How does a binder grip a surface that is oily in the middle and charged at the rim? Nonpolar side chains gain from being covered, while charged ones give up their water reluctantly. This is the problem on our target, a PEGA domain-containing protein from a Thermoanaerobaculia bacterium, whose strands and loops face a helical minibinder of 75 residues.

Target sequence: MTSASSGSTWNSAPPAPAIHFAATFQTRRAAEFHVDPEDALVTVDGSPIGIADDWDDMGGGKQYVFPGPGEYVVQLSLAGYRTAWVKIIVGPGAKKDVVDVDTDLDEIEN

Starting binder: SNFFDLPYADLPQEERENADIFEMLESMFEKARRQGNREALRITEKILESILQQPISPRFRENIRYLLRRVRAAL

Modelled complex:
Amino acid sequence: MTSASSGSTWNSAPPAPAIHFAATFQTRRAAEFHVDPEDALVTVDGSPIGIADDWDDMGGGKQYVFPGPGEYVVQLSLAGYRTAWVKIIVGPGAKKDVVDVDTDLDEIEN
Amino acid sequence: SNFFDLPYADLPQEERENADIFEMLESMFEKARRQGNREALRITEKILESILQQPISPRFRENIRYLLRRVRAAL
């Protein structure tokens, strides 16, 4: 620090990428969300559908049924964690009727 | 569509992930615009603004800013 009182020397490493997880899943109809932490908020095309635990169907719970064929942008978010971005392609040619979206969120570290 | 100058397969992995996210955001915008869905446009705007607050590559930042201008013009 030689000339300015605030200094312009600051230790700014390039931060971690905005997204640790960008994945694509394919289904014919529906998804289950197996997310850790399970209280992460799930949004589909920007609309919240609840927390991931509500959609974790271990043999009897809920499945999220998509409104029709197409591509959907899903975000999995929780305070203190990086948001995971997931594309889900819904179409009749997919191998699964219900896809398991298995995701572990990464903590934001500082 | 190639939001970077290089073919997708030739991008570093970080920039490939950025390109995938950008494509998802463009899709989200175009869907909202075609439907005339102002709420979805506002949601898209807020998402883009949030991304710009994060430490992202200069190229990704430029592309996000461009998309944000397009979203705002559609509002």
């Amino acid at each position: 620090m030689t000339s300015a009182s605030s200094g312009s020397t600051w230790n700014s490493a390039p931060p971690a990428p905005a997204i640790h997880f960008a994945a694509t899943f394919q289904t014919r109809r529906a998804a289950e969300f197996h997310v850790d932490p399970e209280d992460a908020l799930v949004t589909v095309d920007g609309s919240p559908i609840g927390i991931a635990d509500d959609w974790d169907d271990m043999g009897g719970g809920k499945q999220y049924v998509f409104p029709g064929p197409g591509e959907y942008v899903v975000q999995l978010s929780l305070a203190g964690y990086r948001t995971a971005w997931v594309k889900i392609i819904v179409g009749p040619g997919a191998k699964k009727d219900v896809v398991d979206v298995d995701t572990d969120l990464d903590e934001i570290e500082n | 569509s190639n939001f970077f100058d290089l073919p997708y397969a030739d991008l570093p992995q970080e920039e490939r992930e950025n390109a995938d996210i950008f494509e998802m955001l463009e899709s989200m915008f175009e869907k909202a615009r075609r439907q005339g869905n102002r709420e979805a446009l506002r949601i898209t705007e807020k998402i883009l603004e949030s991304i710009l607050q994060q430490p992202i590559s200069p190229r990704f930042r430029e592309n996000i800013r461009y998309l944000l201008r397009r979203v705002r013009a559609a509002l």

Every complex here is modelled, so structures and binding outcomes alike are predictions, not measurements.

At the start, binder residues I21, M24 and L25 in helix 1 and I47 and I51 in helix 2 gather around target W85. Each design alters the template, the best binder so far. Substitutions are always in the binder, and the partners they touch belong to the target.

## Design 1

E14 rests on target P17, I43 on G46 and I51 on W85, while loop residue I56 has no steady partner. What do E14D, I43L, I51A and I56M do together?

Prediction: Binding is expected to weaken, and the template stays. The binder shifts, and its M28 and K31 lose target D45, which L43 now touches. A51 still meets W85 but probably covers it less well, though no single substitution can be blamed.

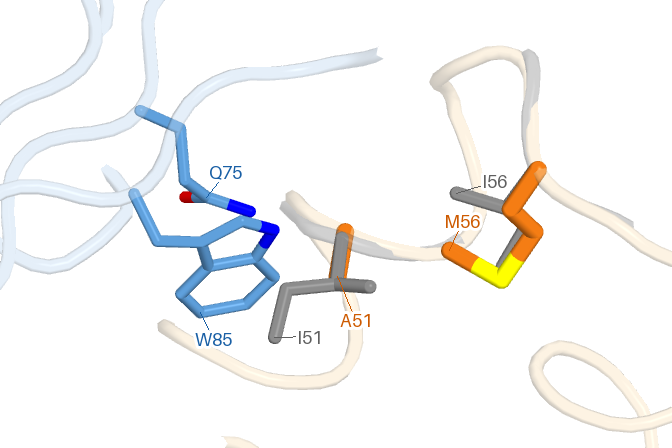
I51A and I56M with target Q75 and W85, the old binder laid onto the new pose (old side chains gray, new orange, target blue). The close-ups each come from a single predicted structure, whose polar contacts are dashed; the description keeps to bonds found in a majority of the models.

## Design 2

I21, in helix 1, lies against target I19 and W85. What follows from I21A?

Prediction: It is far inferior by the score, and no reliable binding arrangement emerges. A methyl group probably cannot fill the space between these nonpolar partners.

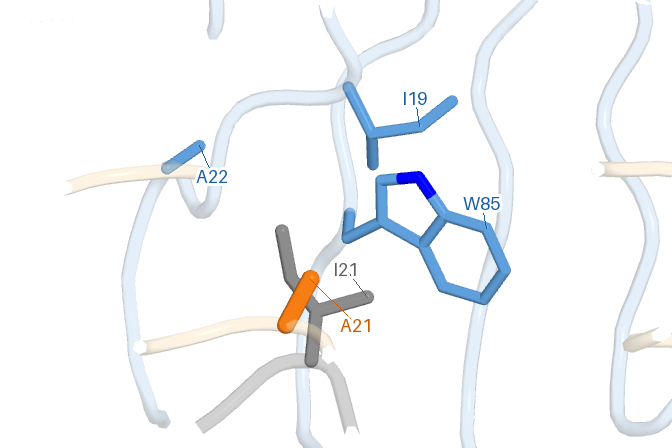
I21A with target I19, A22 and W85.

## Design 3

E14, in helix 1, touches target P17. How does the nonpolar substitution E14L fare?

Prediction: Modelled binding is about the same, so the template stands. The binder shifts, bringing its L14, S57 and P58 against target W10, perhaps trading one contact patch for another of similar worth.

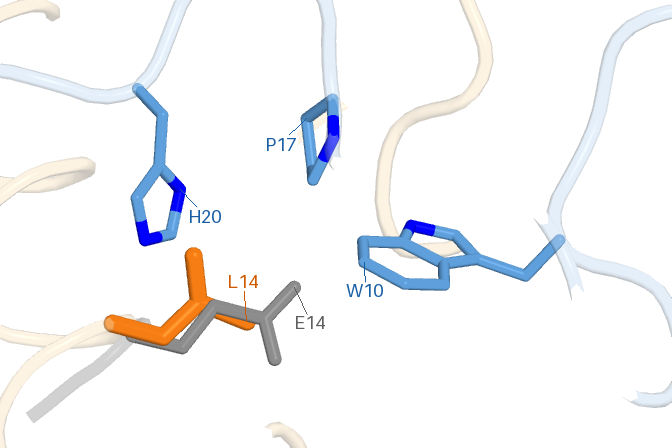
E14L with target W10, P17 and H20.

## Design 4

M24 spans target V73, W85 and K87, and I47 also meets W85. What happens with M24Y and I47N?

Prediction: The pair is predicted to diminish binding sharply, leaving the binder's placement uncertain. A rigid ring may fit poorly where methionine bends, and asparagine offers little nonpolar surface, but their effects are not separated.

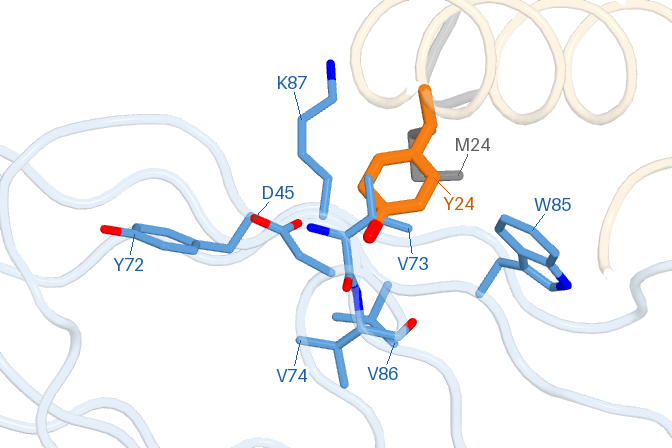
M24Y, laid onto the earlier pose, with target V73, W85 and K87.

## Design 5

Besides those contacts of M24 and I47, K31 forms a salt bridge with target D45, and I51 touches W85. What of M24F, K31E, I47R and I51M?

Prediction: This design is predicted to bind far more weakly, with no dependable pose. A ring at position 24, an acid facing D45 and an arginine beside W85 are all possible causes.

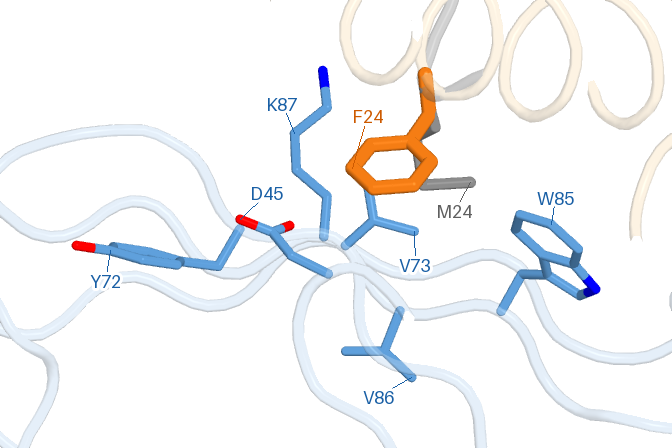
M24F, laid onto the earlier pose, with target V73, W85 and K87.

## Design 6

Return to E14, beside target P17. What does E14F do?

Prediction: Computed binding drops steeply, and the complex is poorly defined. Since leucine is tolerated, the ring's size or shape is a likelier cause than the lost charge.

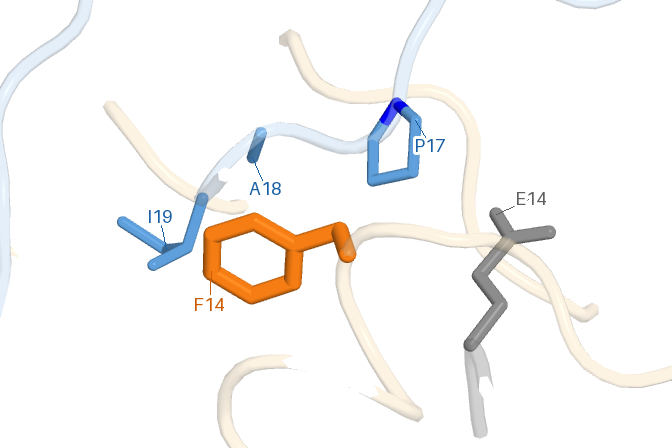
E14F, laid onto the earlier pose, with target P17, A18 and I19.

## Design 7

L25, in helix 1, leans on target W85. How does L25Q compare?

Prediction: By the score it is far inferior, and the binder finds no convincing position. Glutamine is similar in size, but its amide probably pays for leaving water without gaining hydrogen bonds.

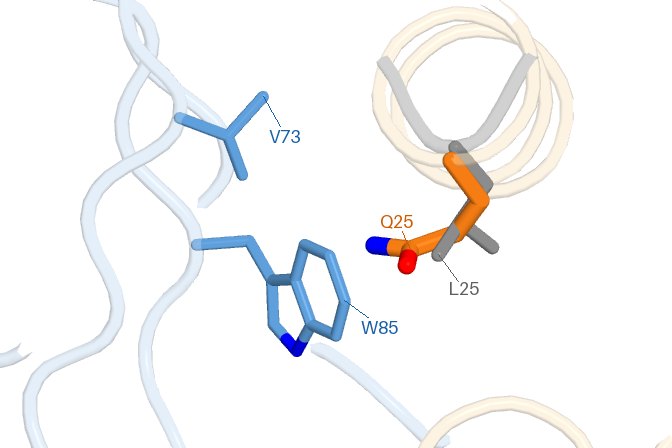
L25Q, laid onto the earlier pose, with target V73 and W85.

## Design 8

K31, in helix 1, pairs with target D45. What is the effect of K31I alone?

Prediction: It is predicted to diminish binding, and the pose becomes uncertain. This acidic rim may prefer a long, positive side chain to a branched hydrocarbon.

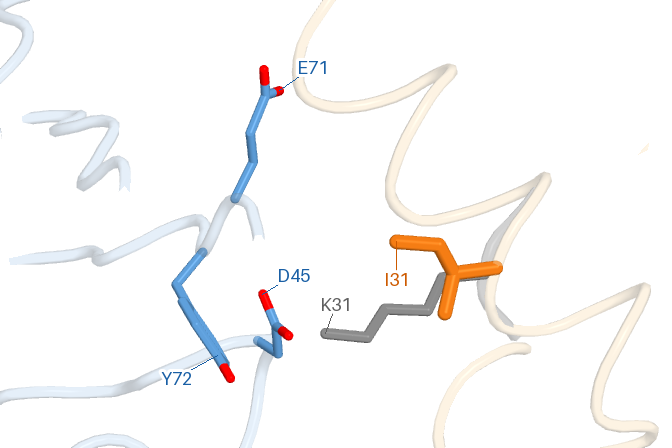
K31I, laid onto the earlier pose, with target D45, E71 and Y72.

## Design 9

I43, in helix 2, covers target G46, while P58 in helix 3 has no regular partner. What comes of I43S and P58A?

Prediction: The design is level by the score and is not adopted. S43 still meets G46, and binder K31 gains a hydrogen bond to the backbone of target E71. Position 43 apparently needs little bulk.

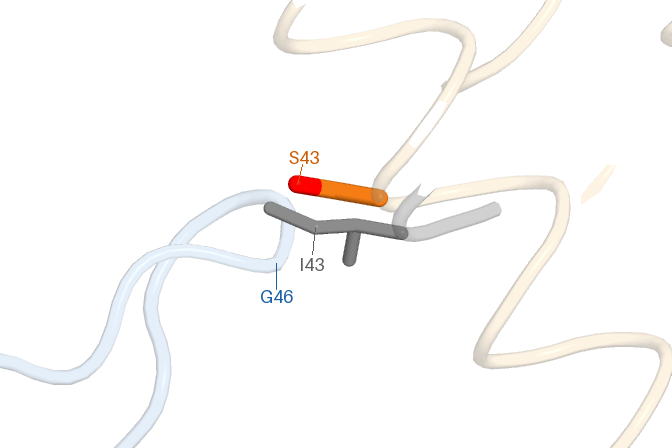
I43S with target G46.

## Design 10

E17, in helix 1, has no steady contact, I47 touches target W85, and loop residues Q54 and P55 touch A18 and P15. What about E17D, I47E, Q54N and P55R?

Prediction: Expected binding hardly changes, and the starting binder remains the template. D17 reaches target H20 and F21, E47 hydrogen-bonds to Q75, and the loop keeps its partners. The new contacts may offset the packing lost at W85.

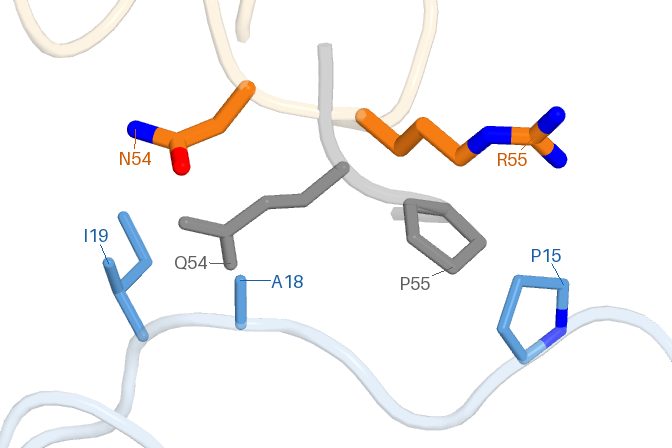
P55R and Q54N with target P15, A18 and I19.

## Design 11

R59, in helix 3, makes no lasting contact with the target. Does R59I matter?

Prediction: It is predicted to boost binding and enters the template. I59 has no steady partner either, so the contacts do not explain the gain.

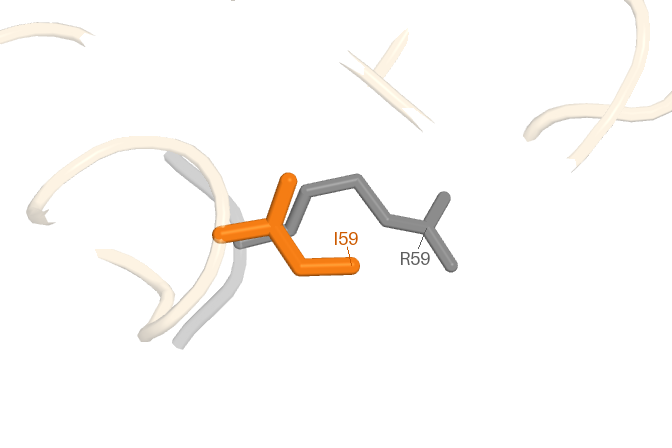
R59I, with no target residue near enough to draw.

## Design 12

In this template's first helix, D20 lies against target F21 and K31 pairs with D45. Where do D20Q and K31R lead?

Prediction: The design is predicted to bind much more tightly, and both substitutions carry forward. Q20 stays on F21, while R31 gives up the salt bridge and only grazes E71. A neutral amide may suit the aromatic ring better than a carboxylate, although either substitution could be responsible.

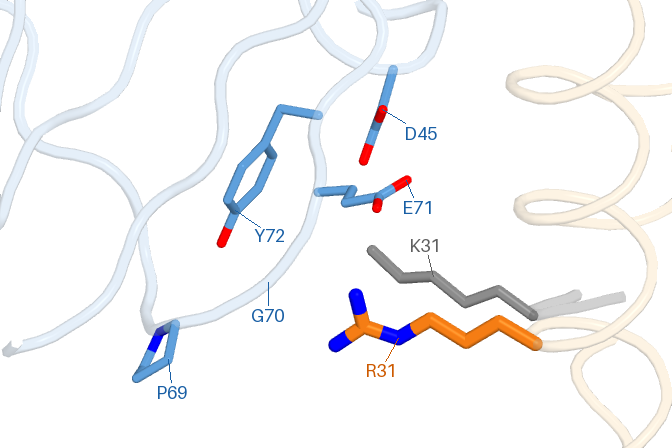
K31R with target D45, E71 and Y72.

## Design 13

A40, in helix 2, has no steady partner. What does A40K bring?

Prediction: It is inferior by the score and is set aside, even though K40 forms a salt bridge with target D45. The ion pair may not repay the cost of stripping water from both charges.

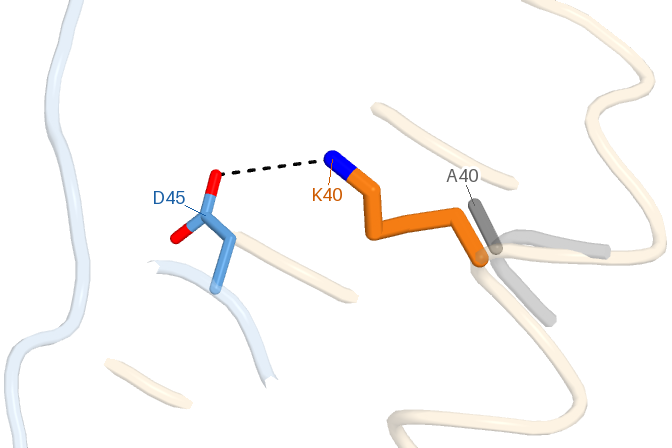
A40K with target D45.

## Design 14

Loop residue F4 makes no consistent contact, while I51 now touches target I19 and W85. How do F4K and I51L fare?

Prediction: Weaker binding is expected, so the template is unchanged. L51 keeps both partners, but binder E14 loses target P17. The contacts do not show which substitution causes this.

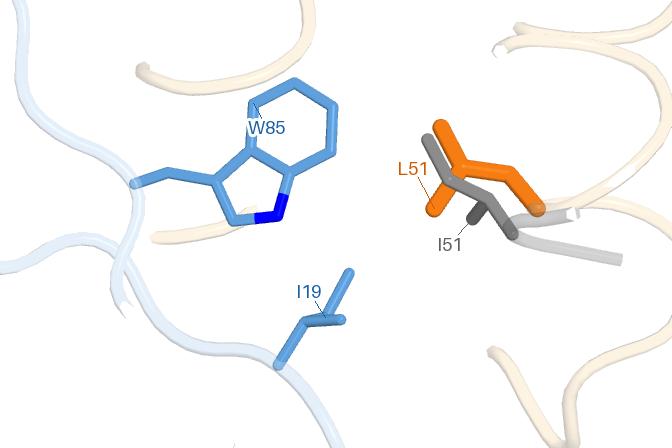
I51L with target I19 and W85.

## Design 15

E17 now hydrogen-bonds to the backbone of target F21. M24 touches F21, V73 and K87, M28 touches D45 and V73, and P55 brushes P17 and A18. What follows from E17D, M24I, M28H and P55E?

Prediction: Together they are predicted to diminish binding greatly, and no trustworthy pose results. A shorter acid may miss the backbone, and the methionines' replacements may mould less well to the strands.

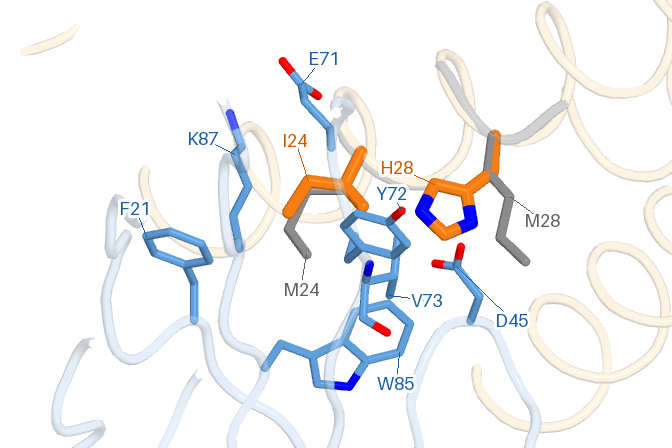
M24I and M28H, laid onto the earlier pose, with target F21, D45, V73 and K87.

## Design 16

E17 both lies against target F21 and bonds to its backbone. What does E17A do?

Prediction: The binder is predicted to hold far more weakly. A17 merely skims target H20, the pose shifts, and binder I21 loses H20 and F21. In this template, glutamate probably helps align helix 1 with the strand.

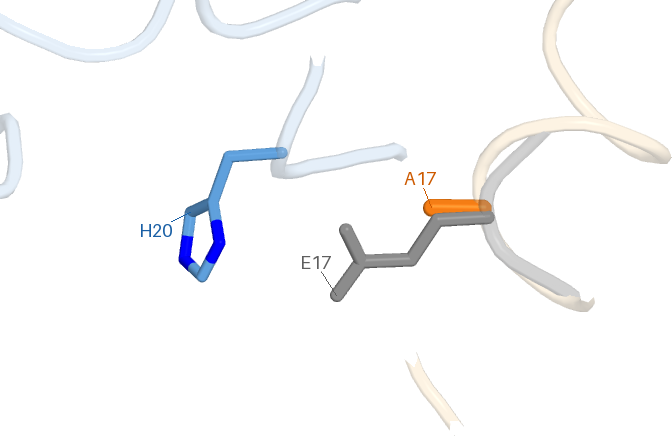
E17A with target H20, the old binder laid onto the new pose.

## Design 17

F4 has no steady partner, I43 covers target G46, I51 meets I19 and W85, and F60 in helix 3 brushes I19. What if F4K and I51L come with I43A and F60L?

Prediction: The combination is superior by the score and becomes the template. L51 and L60 keep the same partners, and A43 grazes D45. Binder I47 reaches target G46, R31 settles against E71, and P55 forms a backbone hydrogen bond with A18. Since F4K and I51L are inferior as a pair, I43A, F60L or both make the difference, perhaps by letting the binder sit closer.

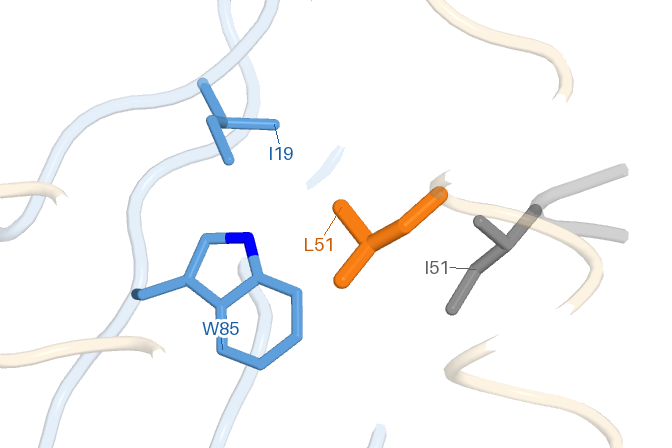
I51L with target I19 and W85.

## Design 18

I21 now nestles among target I19, H20, F21 and W85, while L60 lightly touches I19. How do I21M and L60W compare?

Prediction: Much weaker binding is computed, with no well-defined complex. The site may need isoleucine's branched shape, or tryptophan may crowd it.

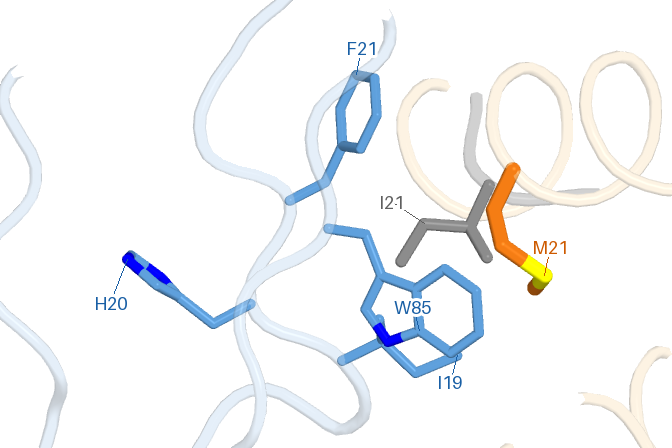
I21M with target I19, H20, F21 and W85.

## Design 19

Q20 touches target F21, M24 spans F21, V73 and K87, A43 grazes D45, and P58 has no steady partner. What results from Q20L, M24D, A43L and P58F?

Prediction: The design is far inferior by the score. It docks differently, with L20 on target I108, L43 on A22, and D24 touching I19 and pairing with R82. A charge in methionine's largely nonpolar seat plausibly disfavors the earlier pose, though it is not tested alone.

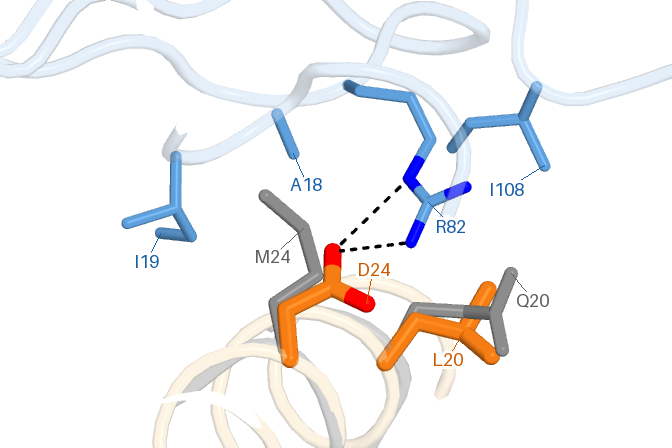
M24D and Q20L with target A18, I19, R82 and I108, the old binder laid onto the new pose.

## What does this target want?

The best binder overall is design 17, predicted to bind far more tightly than the start. It carries F4K, D20Q, K31R, I43A, I51L, R59I and F60L.

Final binder: SNFKDLPYADLPQEERENAQIFEMLESMFERARRQGNREALRATEKILESLLQQPISPILRENIRYLLRRVRAAL

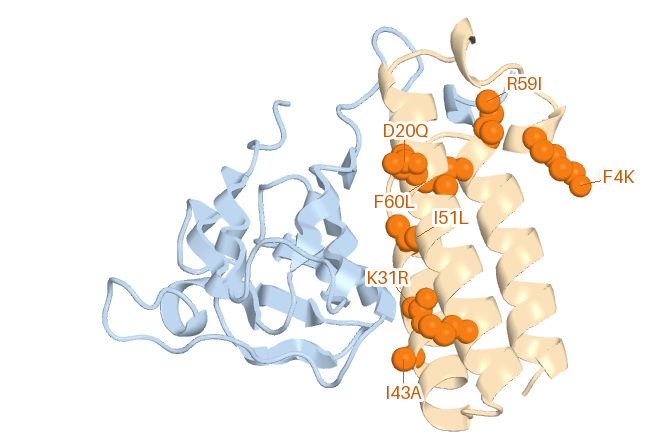
The final complex, with the target pale blue, the binder pale orange and the side chains that differ from the start as orange spheres.

The predictions favor an aliphatic patch over target I19, F21, V73 and W85. On the binder, that means branched I21, nonpolar L25 and flexible M24 and M28, supported by I47 and L51. The evidence is most direct for positions 21 and 25, while position 47 accepts glutamate in one combination.

Around that patch, they favor hydrogen bonds to the target's backbone, from binder E17 to F21, R31 to E71 and P55 to A18. Neutral Q20 and a small residue at binder position 43 also fit, though neither is tested alone.

The predictions argue against shrinking binder positions 17 or 21, making 25 polar, putting isoleucine at 31 or phenylalanine at 14, and probably placing a ring or a charge at 24. Nor do they reward an added salt bridge to target D45: the best modelled binder has none there.